# A helical minibinder against a GyrI-like domain-containing protein

The starting design is an 82-residue, three-helix minibinder directed at a GyrI-like domain-containing protein from Chitinophagaceae. The structures here are models, so every effect on binding is a prediction, not a measurement.

Target sequence: MQVKTMPPMTVLYYTTKTTFAGLEEIIGKVPQQLQNEANRLQLFISGPQYWFYFGADGKPDTEFTLEVALPVKGDVNQATGYQFKHLSPFKCVAATHEGGWDQLHLTYGKIIPWLFSQGMQMANDLECREMYVNVDFDEQENNLTEVLVGIK

Starting binder sequence: SEEDLKKIEEALDKFNALLEEYIVKFKELKKNGASRKELDALKAEAYKKVEELLEEYSDVLSDQTVAFYLFIFMIWAFWAMR

Binder helix 3 lies along a largely hydrophobic surface between the target helices bearing F20 and Y108. Helix 1 runs beside target H105, P113 and F116, while helix 2 reaches the target loop containing G58 and P60. Each mutant is made from the reference, the best design so far, and compared with it.

## The central surface and adjoining loop

The I75V mutation shortens a binder residue that touches target F20, L104, H105 and Y108. The mutant ranks about the same and is not kept. Valine gives up only H105, suggesting that a smaller branched side chain still fills the space adequately.

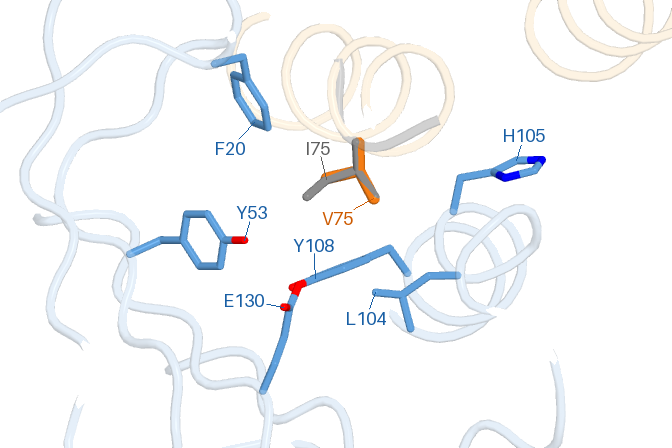
I75V near target F20, L104, H105 and Y108, with the old side chain gray, the new one orange and target residues blue. Throughout, dashed lines are the polar contacts of just the one model drawn; only those that persist from model to model count as bonds in the text.

Y47P replaces a helix 2 tyrosine that rests against target G58 and P60 and hydrogen-bonds to the G58 backbone. This mutation is expected to hurt. Only the P60 contact remains, and proline, lacking a backbone NH, probably disturbs the helix.

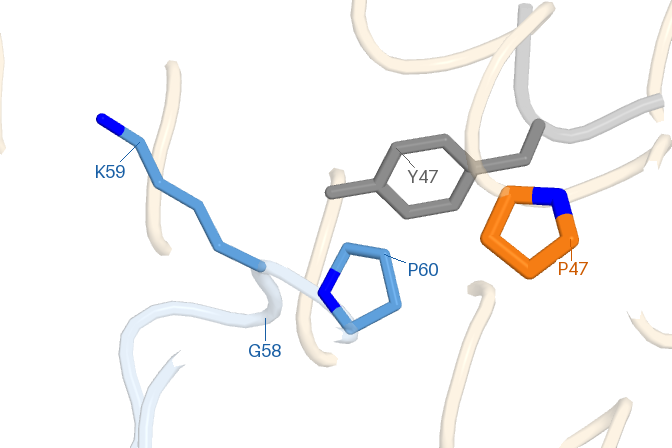
Y47P beside target G58, K59 and P60.

F71A removes the binder ring seated among target F20, Y53, A56 and Y108. The mutant ranks far worse. Alanine reaches only A56, and binder I75 loses target L104 and Y108, so the ring likely both fills an aromatic pocket and steadies nearby packing.

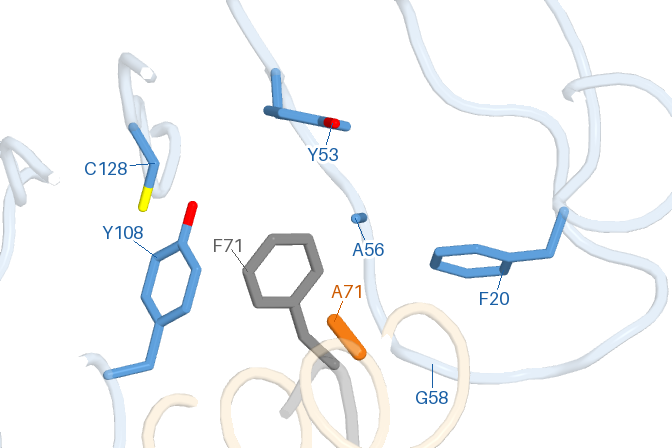
F71A among target F20, Y53, A56 and Y108.

One mutant combines Q64M, A67R and I72W. In the reference, Q64 touches target L126 and hydrogen-bonds to the backbone of A123 and N124, A67 meets target D57, and I72 lies against target H105 and Y108. Together the mutations are expected to hurt greatly. M64 loses those hydrogen bonds, R67 stays beside D57, and W72 spreads to target G109, I112 and P113 while bonding to the H105 backbone. Binder Y47 also leaves target G58. Crowding by tryptophan is plausible, but no single cause is isolated.

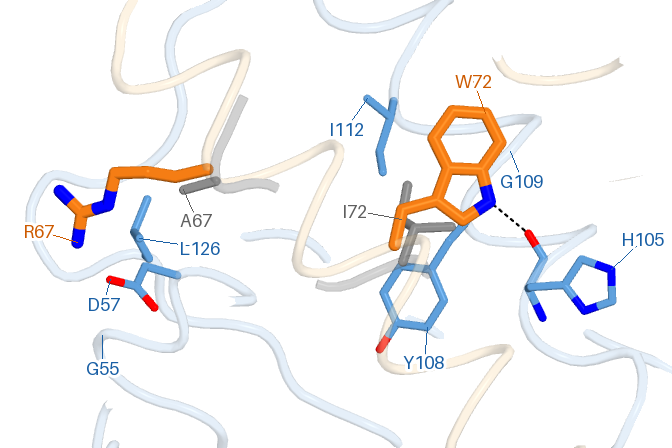
I72W and A67R with target D57, H105, Y108, G109 and I112.

L19F, M74A and I75F together alter the binder residues touching target H105 (L19), target F20, G58 and P60 (M74), and the target patch around L104 and Y108 (I75). This mutant ranks far worse. F19 retains H105, A74 keeps only F20, and F75 extends to target Y53 and E130. Lost loop contacts or an overfilled center could each be responsible.

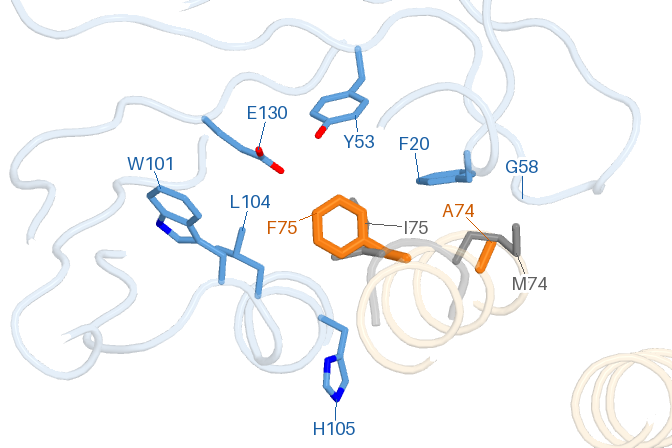
I75F and M74A near target F20, Y53, G58, L104 and E130.

## Along the target helix bearing Y108 and F116

T65V swaps a hydroxyl for a methyl on a binder residue adjoining target F116. The ranking is essentially unchanged, and threonine stays. Valine has a similar shape and makes the same contact, so the hydroxyl appears dispensable.

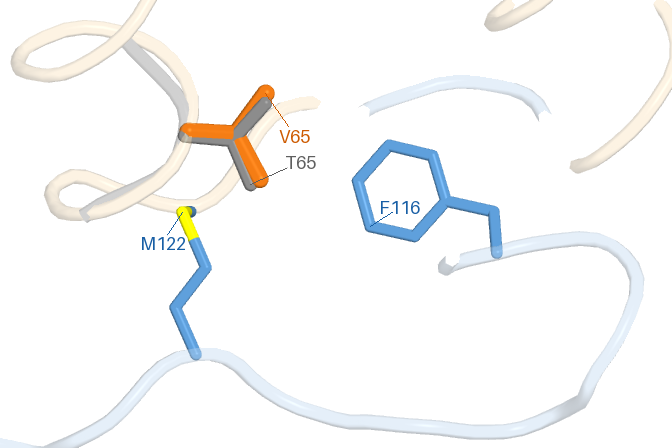
T65V beside target F116 and M122.

I72F puts a ring where binder isoleucine meets target H105 and Y108. The mutant ranks far worse. It cannot be placed reliably on the target, leaving no contacts to interpret, though a rigid ring may be too bulky this close to the target helix.

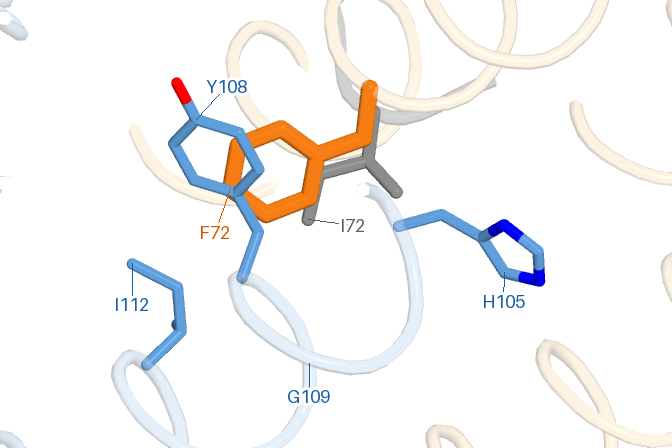
I72F with target H105, Y108, G109 and I112.

The combination L5W, L19Q and Q64E changes a leucine that grazes target F116, another against target H105, and the glutamine bonded to the backbone of target A123 and N124. It is expected to make little difference and is set aside. W5 finds no lasting partner, Q19 merely brushes H105, and E64 only skims target M122. These peripheral contacts seem to contribute little, although opposing effects could cancel.

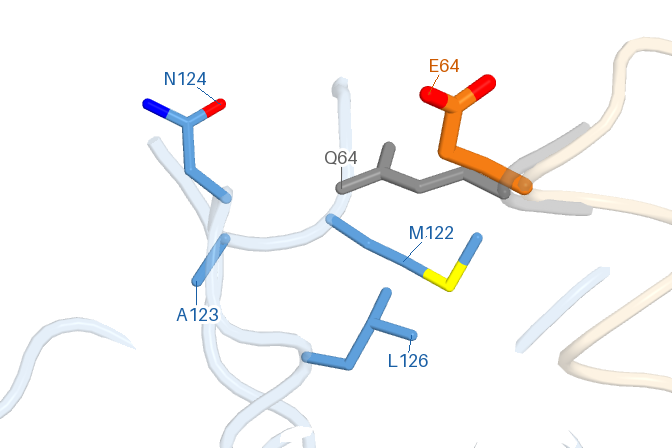
Q64E near target M122, A123, N124 and L126.

## Both flanks of helix 3

F78H alters the binder ring lying across target L23, E24 and I27. It is expected to hurt. Histidine retains L23 and I27, but binder W79 and R82 both lose I27. A smaller, more polar ring probably covers this hydrophobic patch less well.

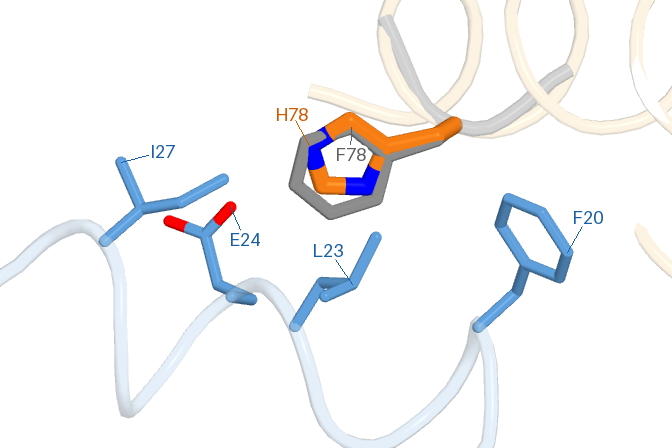
F78H against target L23, E24 and I27.

M74I substitutes a branched side chain for the flexible methionine touching target F20, G58 and P60. The result ranks far worse. Isoleucine meets target F20 and F64 instead, while binder Y47 loses target G58 and binder F71 loses F20. Branching next to the backbone may push the neighboring residues out of position.

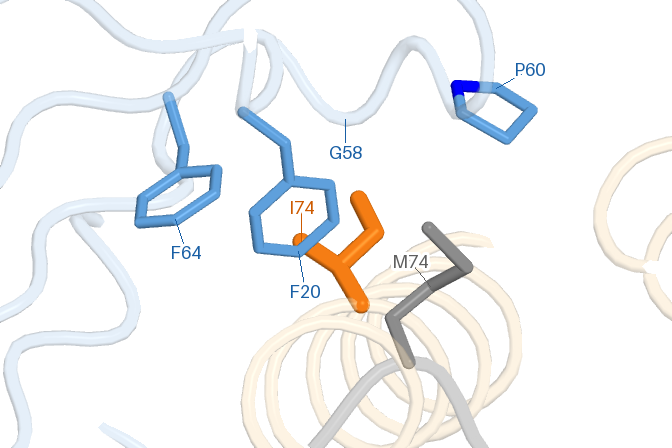
M74I among target F20, G58, P60 and F64.

W76E introduces an acid in place of the binder tryptophan against target H105. This is expected to hurt considerably. Glutamate hydrogen-bonds to H105 and to the backbone of target Q103, L104 and H105, yet binder F68, F71 and I75 each lose contacts. The new bonds apparently fail to repay the loosened core and the cost of placing a charge near target D102.

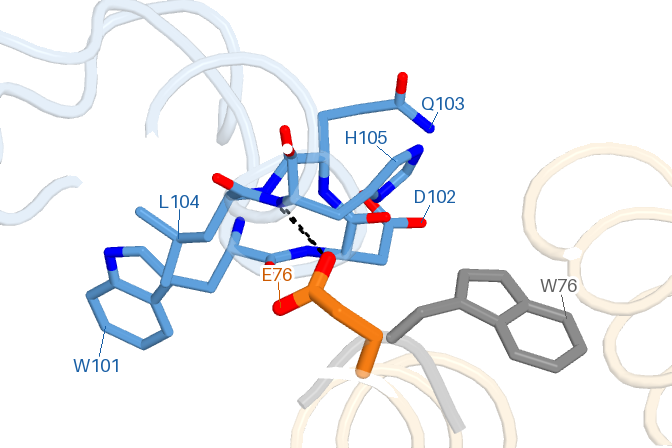
W76E beside target D102, Q103, L104 and H105.

I72Y places a phenol at the binder position contacting target H105 and Y108. The mutant ranks far worse. Tyrosine touches Y108 and G109, and binder I75 separates from target L104 and Y108. With the phenylalanine and tryptophan mutants, this suggests too little room for an aromatic side chain.

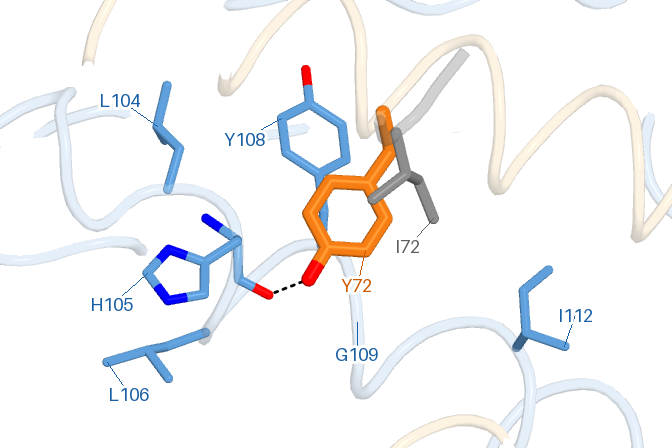
I72Y with target H105, Y108, G109 and I112.

## The target loop around G58

Y47R replaces the binder tyrosine that contacts target P60 and hydrogen-bonds to target G58. The mutant ranks better and becomes the reference. Arginine touches only P60 in this model, while binder D4 and L5 gain target F116, and L5 also gains P113. The local contacts do not explain the improvement, which may reflect a small shift in how the binder sits.

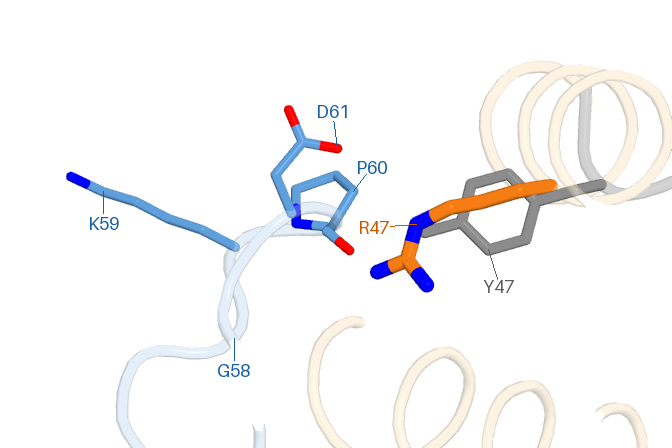
Y47R beside target G58, K59, P60 and D61.

With R47 in place, M74E changes a methionine that now touches only target F20. The ranking holds about level, so methionine is retained. Glutamate reaches F20 and G58. Like methionine, it is unbranched near the backbone, which may explain why it is tolerated where isoleucine was not, although the references differ.

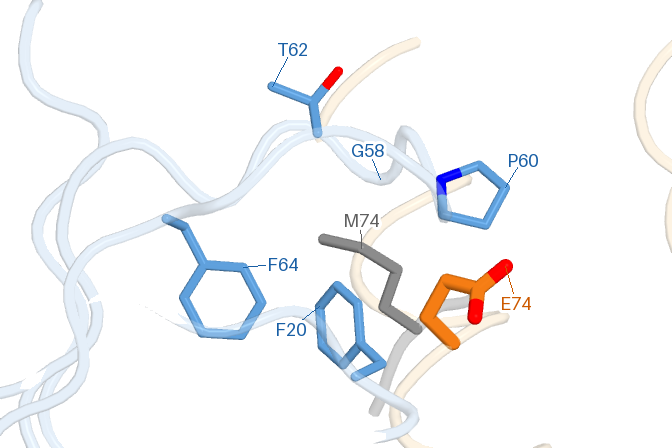
M74E near target F20, G58 and P60.

L70F enlarges the binder residue lying over target G58. It is expected neither to help nor to hurt, and is not adopted. The ring finds no additional partner, so its extra bulk probably goes unused.

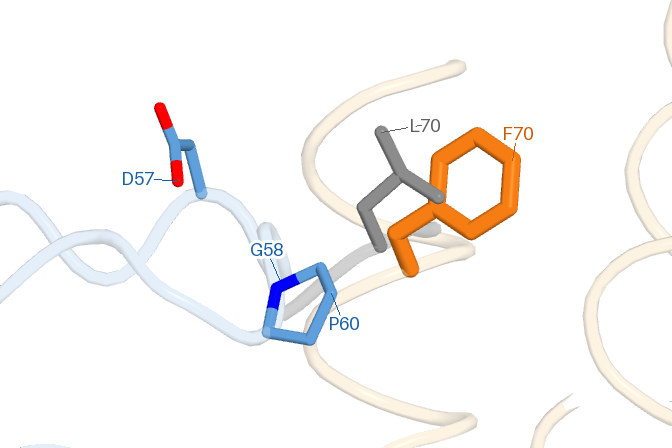
L70F next to target D57, G58 and P60.

## Aromatic positions and their neighbors

W76F reduces the binder ring against target H105. This mutant ranks worse. Phenylalanine keeps H105, while binder D4 loses target F116, L5 loses target P113, and T65 and I72 gain contacts. These mixed changes offer no clear explanation.

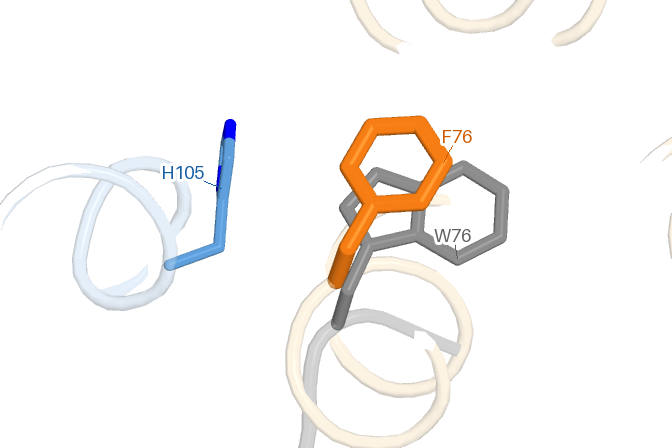
W76F beside target H105.

Another mutant joins S1G and Y69F to W76F. In the reference, S1 just brushes target F116, Y69 meets target I112, and W76 meets target H105. The combination is expected to help, and all three mutations enter the reference. Each new residue keeps its partner, while binder F68 gains target I111, I72 gains I112, and I75 regains L104. Removing a hydroxyl beside I112 may allow closer packing. Since W76F alone ranks worse, the gain presumably depends on S1G, Y69F or their interplay with it.

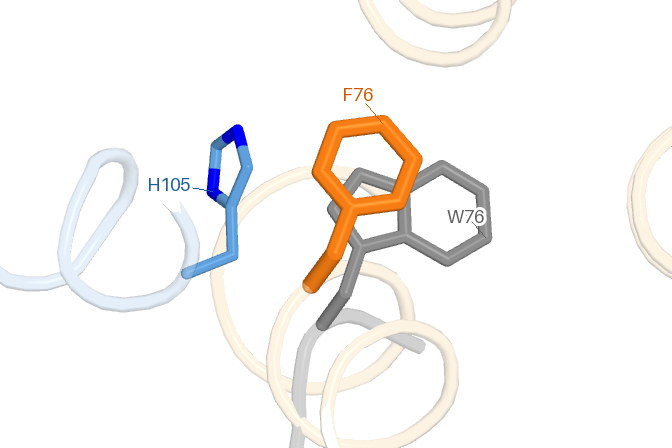
W76F, within the triple mutant, beside target H105.

R47F replaces an arginine that, in the updated reference, touches target P60 and hydrogen-bonds to the G58 backbone. The mutant ranks about equally, and arginine remains. Phenylalanine keeps only P60, implying that neither the charge nor the hydrogen bond is essential.

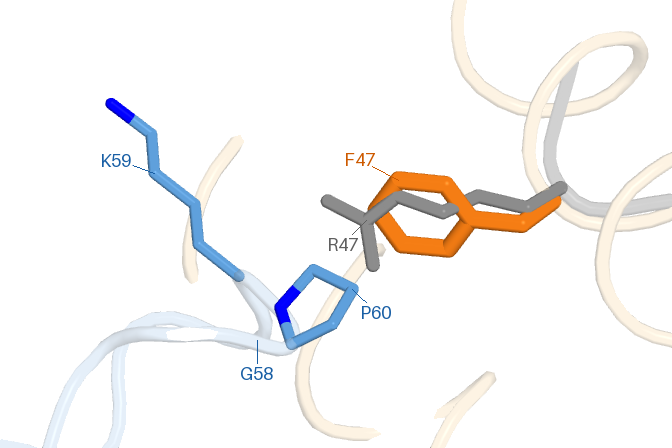
R47F near target G58, K59 and P60.

F69Q, F71D and A80L are made together, changing the binder ring on target I112, the ring among target F20, Y53, A56 and Y108, and the alanine beside target D102. The mutant ranks far worse. No dependable binding arrangement emerges. Burying aspartate in the aromatic pocket is a likely cause, consistent with F71A, but the other mutations may contribute.

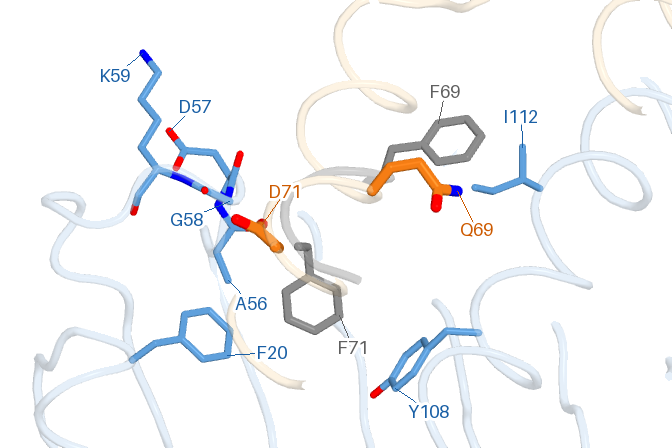
F71D and F69Q, overlaid on the reference pose, with target F20, A56, Y108 and I112.

## The resulting interface

The best design carries S1G, Y47R, Y69F and W76F. It ranks far better than the starting design, and its interface is modeled with confidence.

Final binder sequence: GEEDLKKIEEALDKFNALLEEYIVKFKELKKNGASRKELDALKAEARKKVEELLEEYSDVLSDQTVAFFLFIFMIFAFWAMR

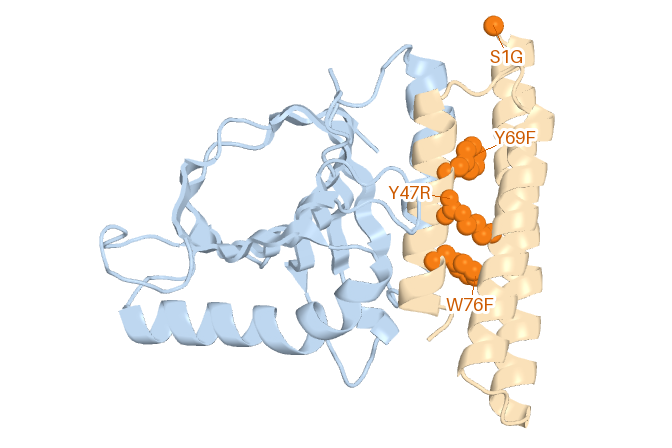
The whole final complex, with the target pale blue, the binder pale orange and side chains that differ from the start as orange spheres.

The predictions favor a hydrophobic face on binder helix 3. F71 supplies a ring for the pocket formed by target F20, Y53, A56 and Y108, and F78 covers target L23 and I27. Position 72 suits a compact aliphatic side chain such as isoleucine, while position 75 accepts isoleucine or valine. Binder F68 and W79 also make broad contacts, but neither is tested by mutation.

Around this core, position 74 tolerates methionine or glutamate, and position 47 does best with arginine or phenylalanine. Position 76 favors a ring against target H105, with phenylalanine preferred only in the company of G1 and F69. Positions 65 and 70 tolerate conservative swaps.

The predictions argue against aromatics at 72, alanine or probably a charge at 71, isoleucine at 74, glutamate at 76, histidine at 78 and proline at 47. They favor preserving the fit of the hydrophobic core over adding hydrogen bonds that disturb it.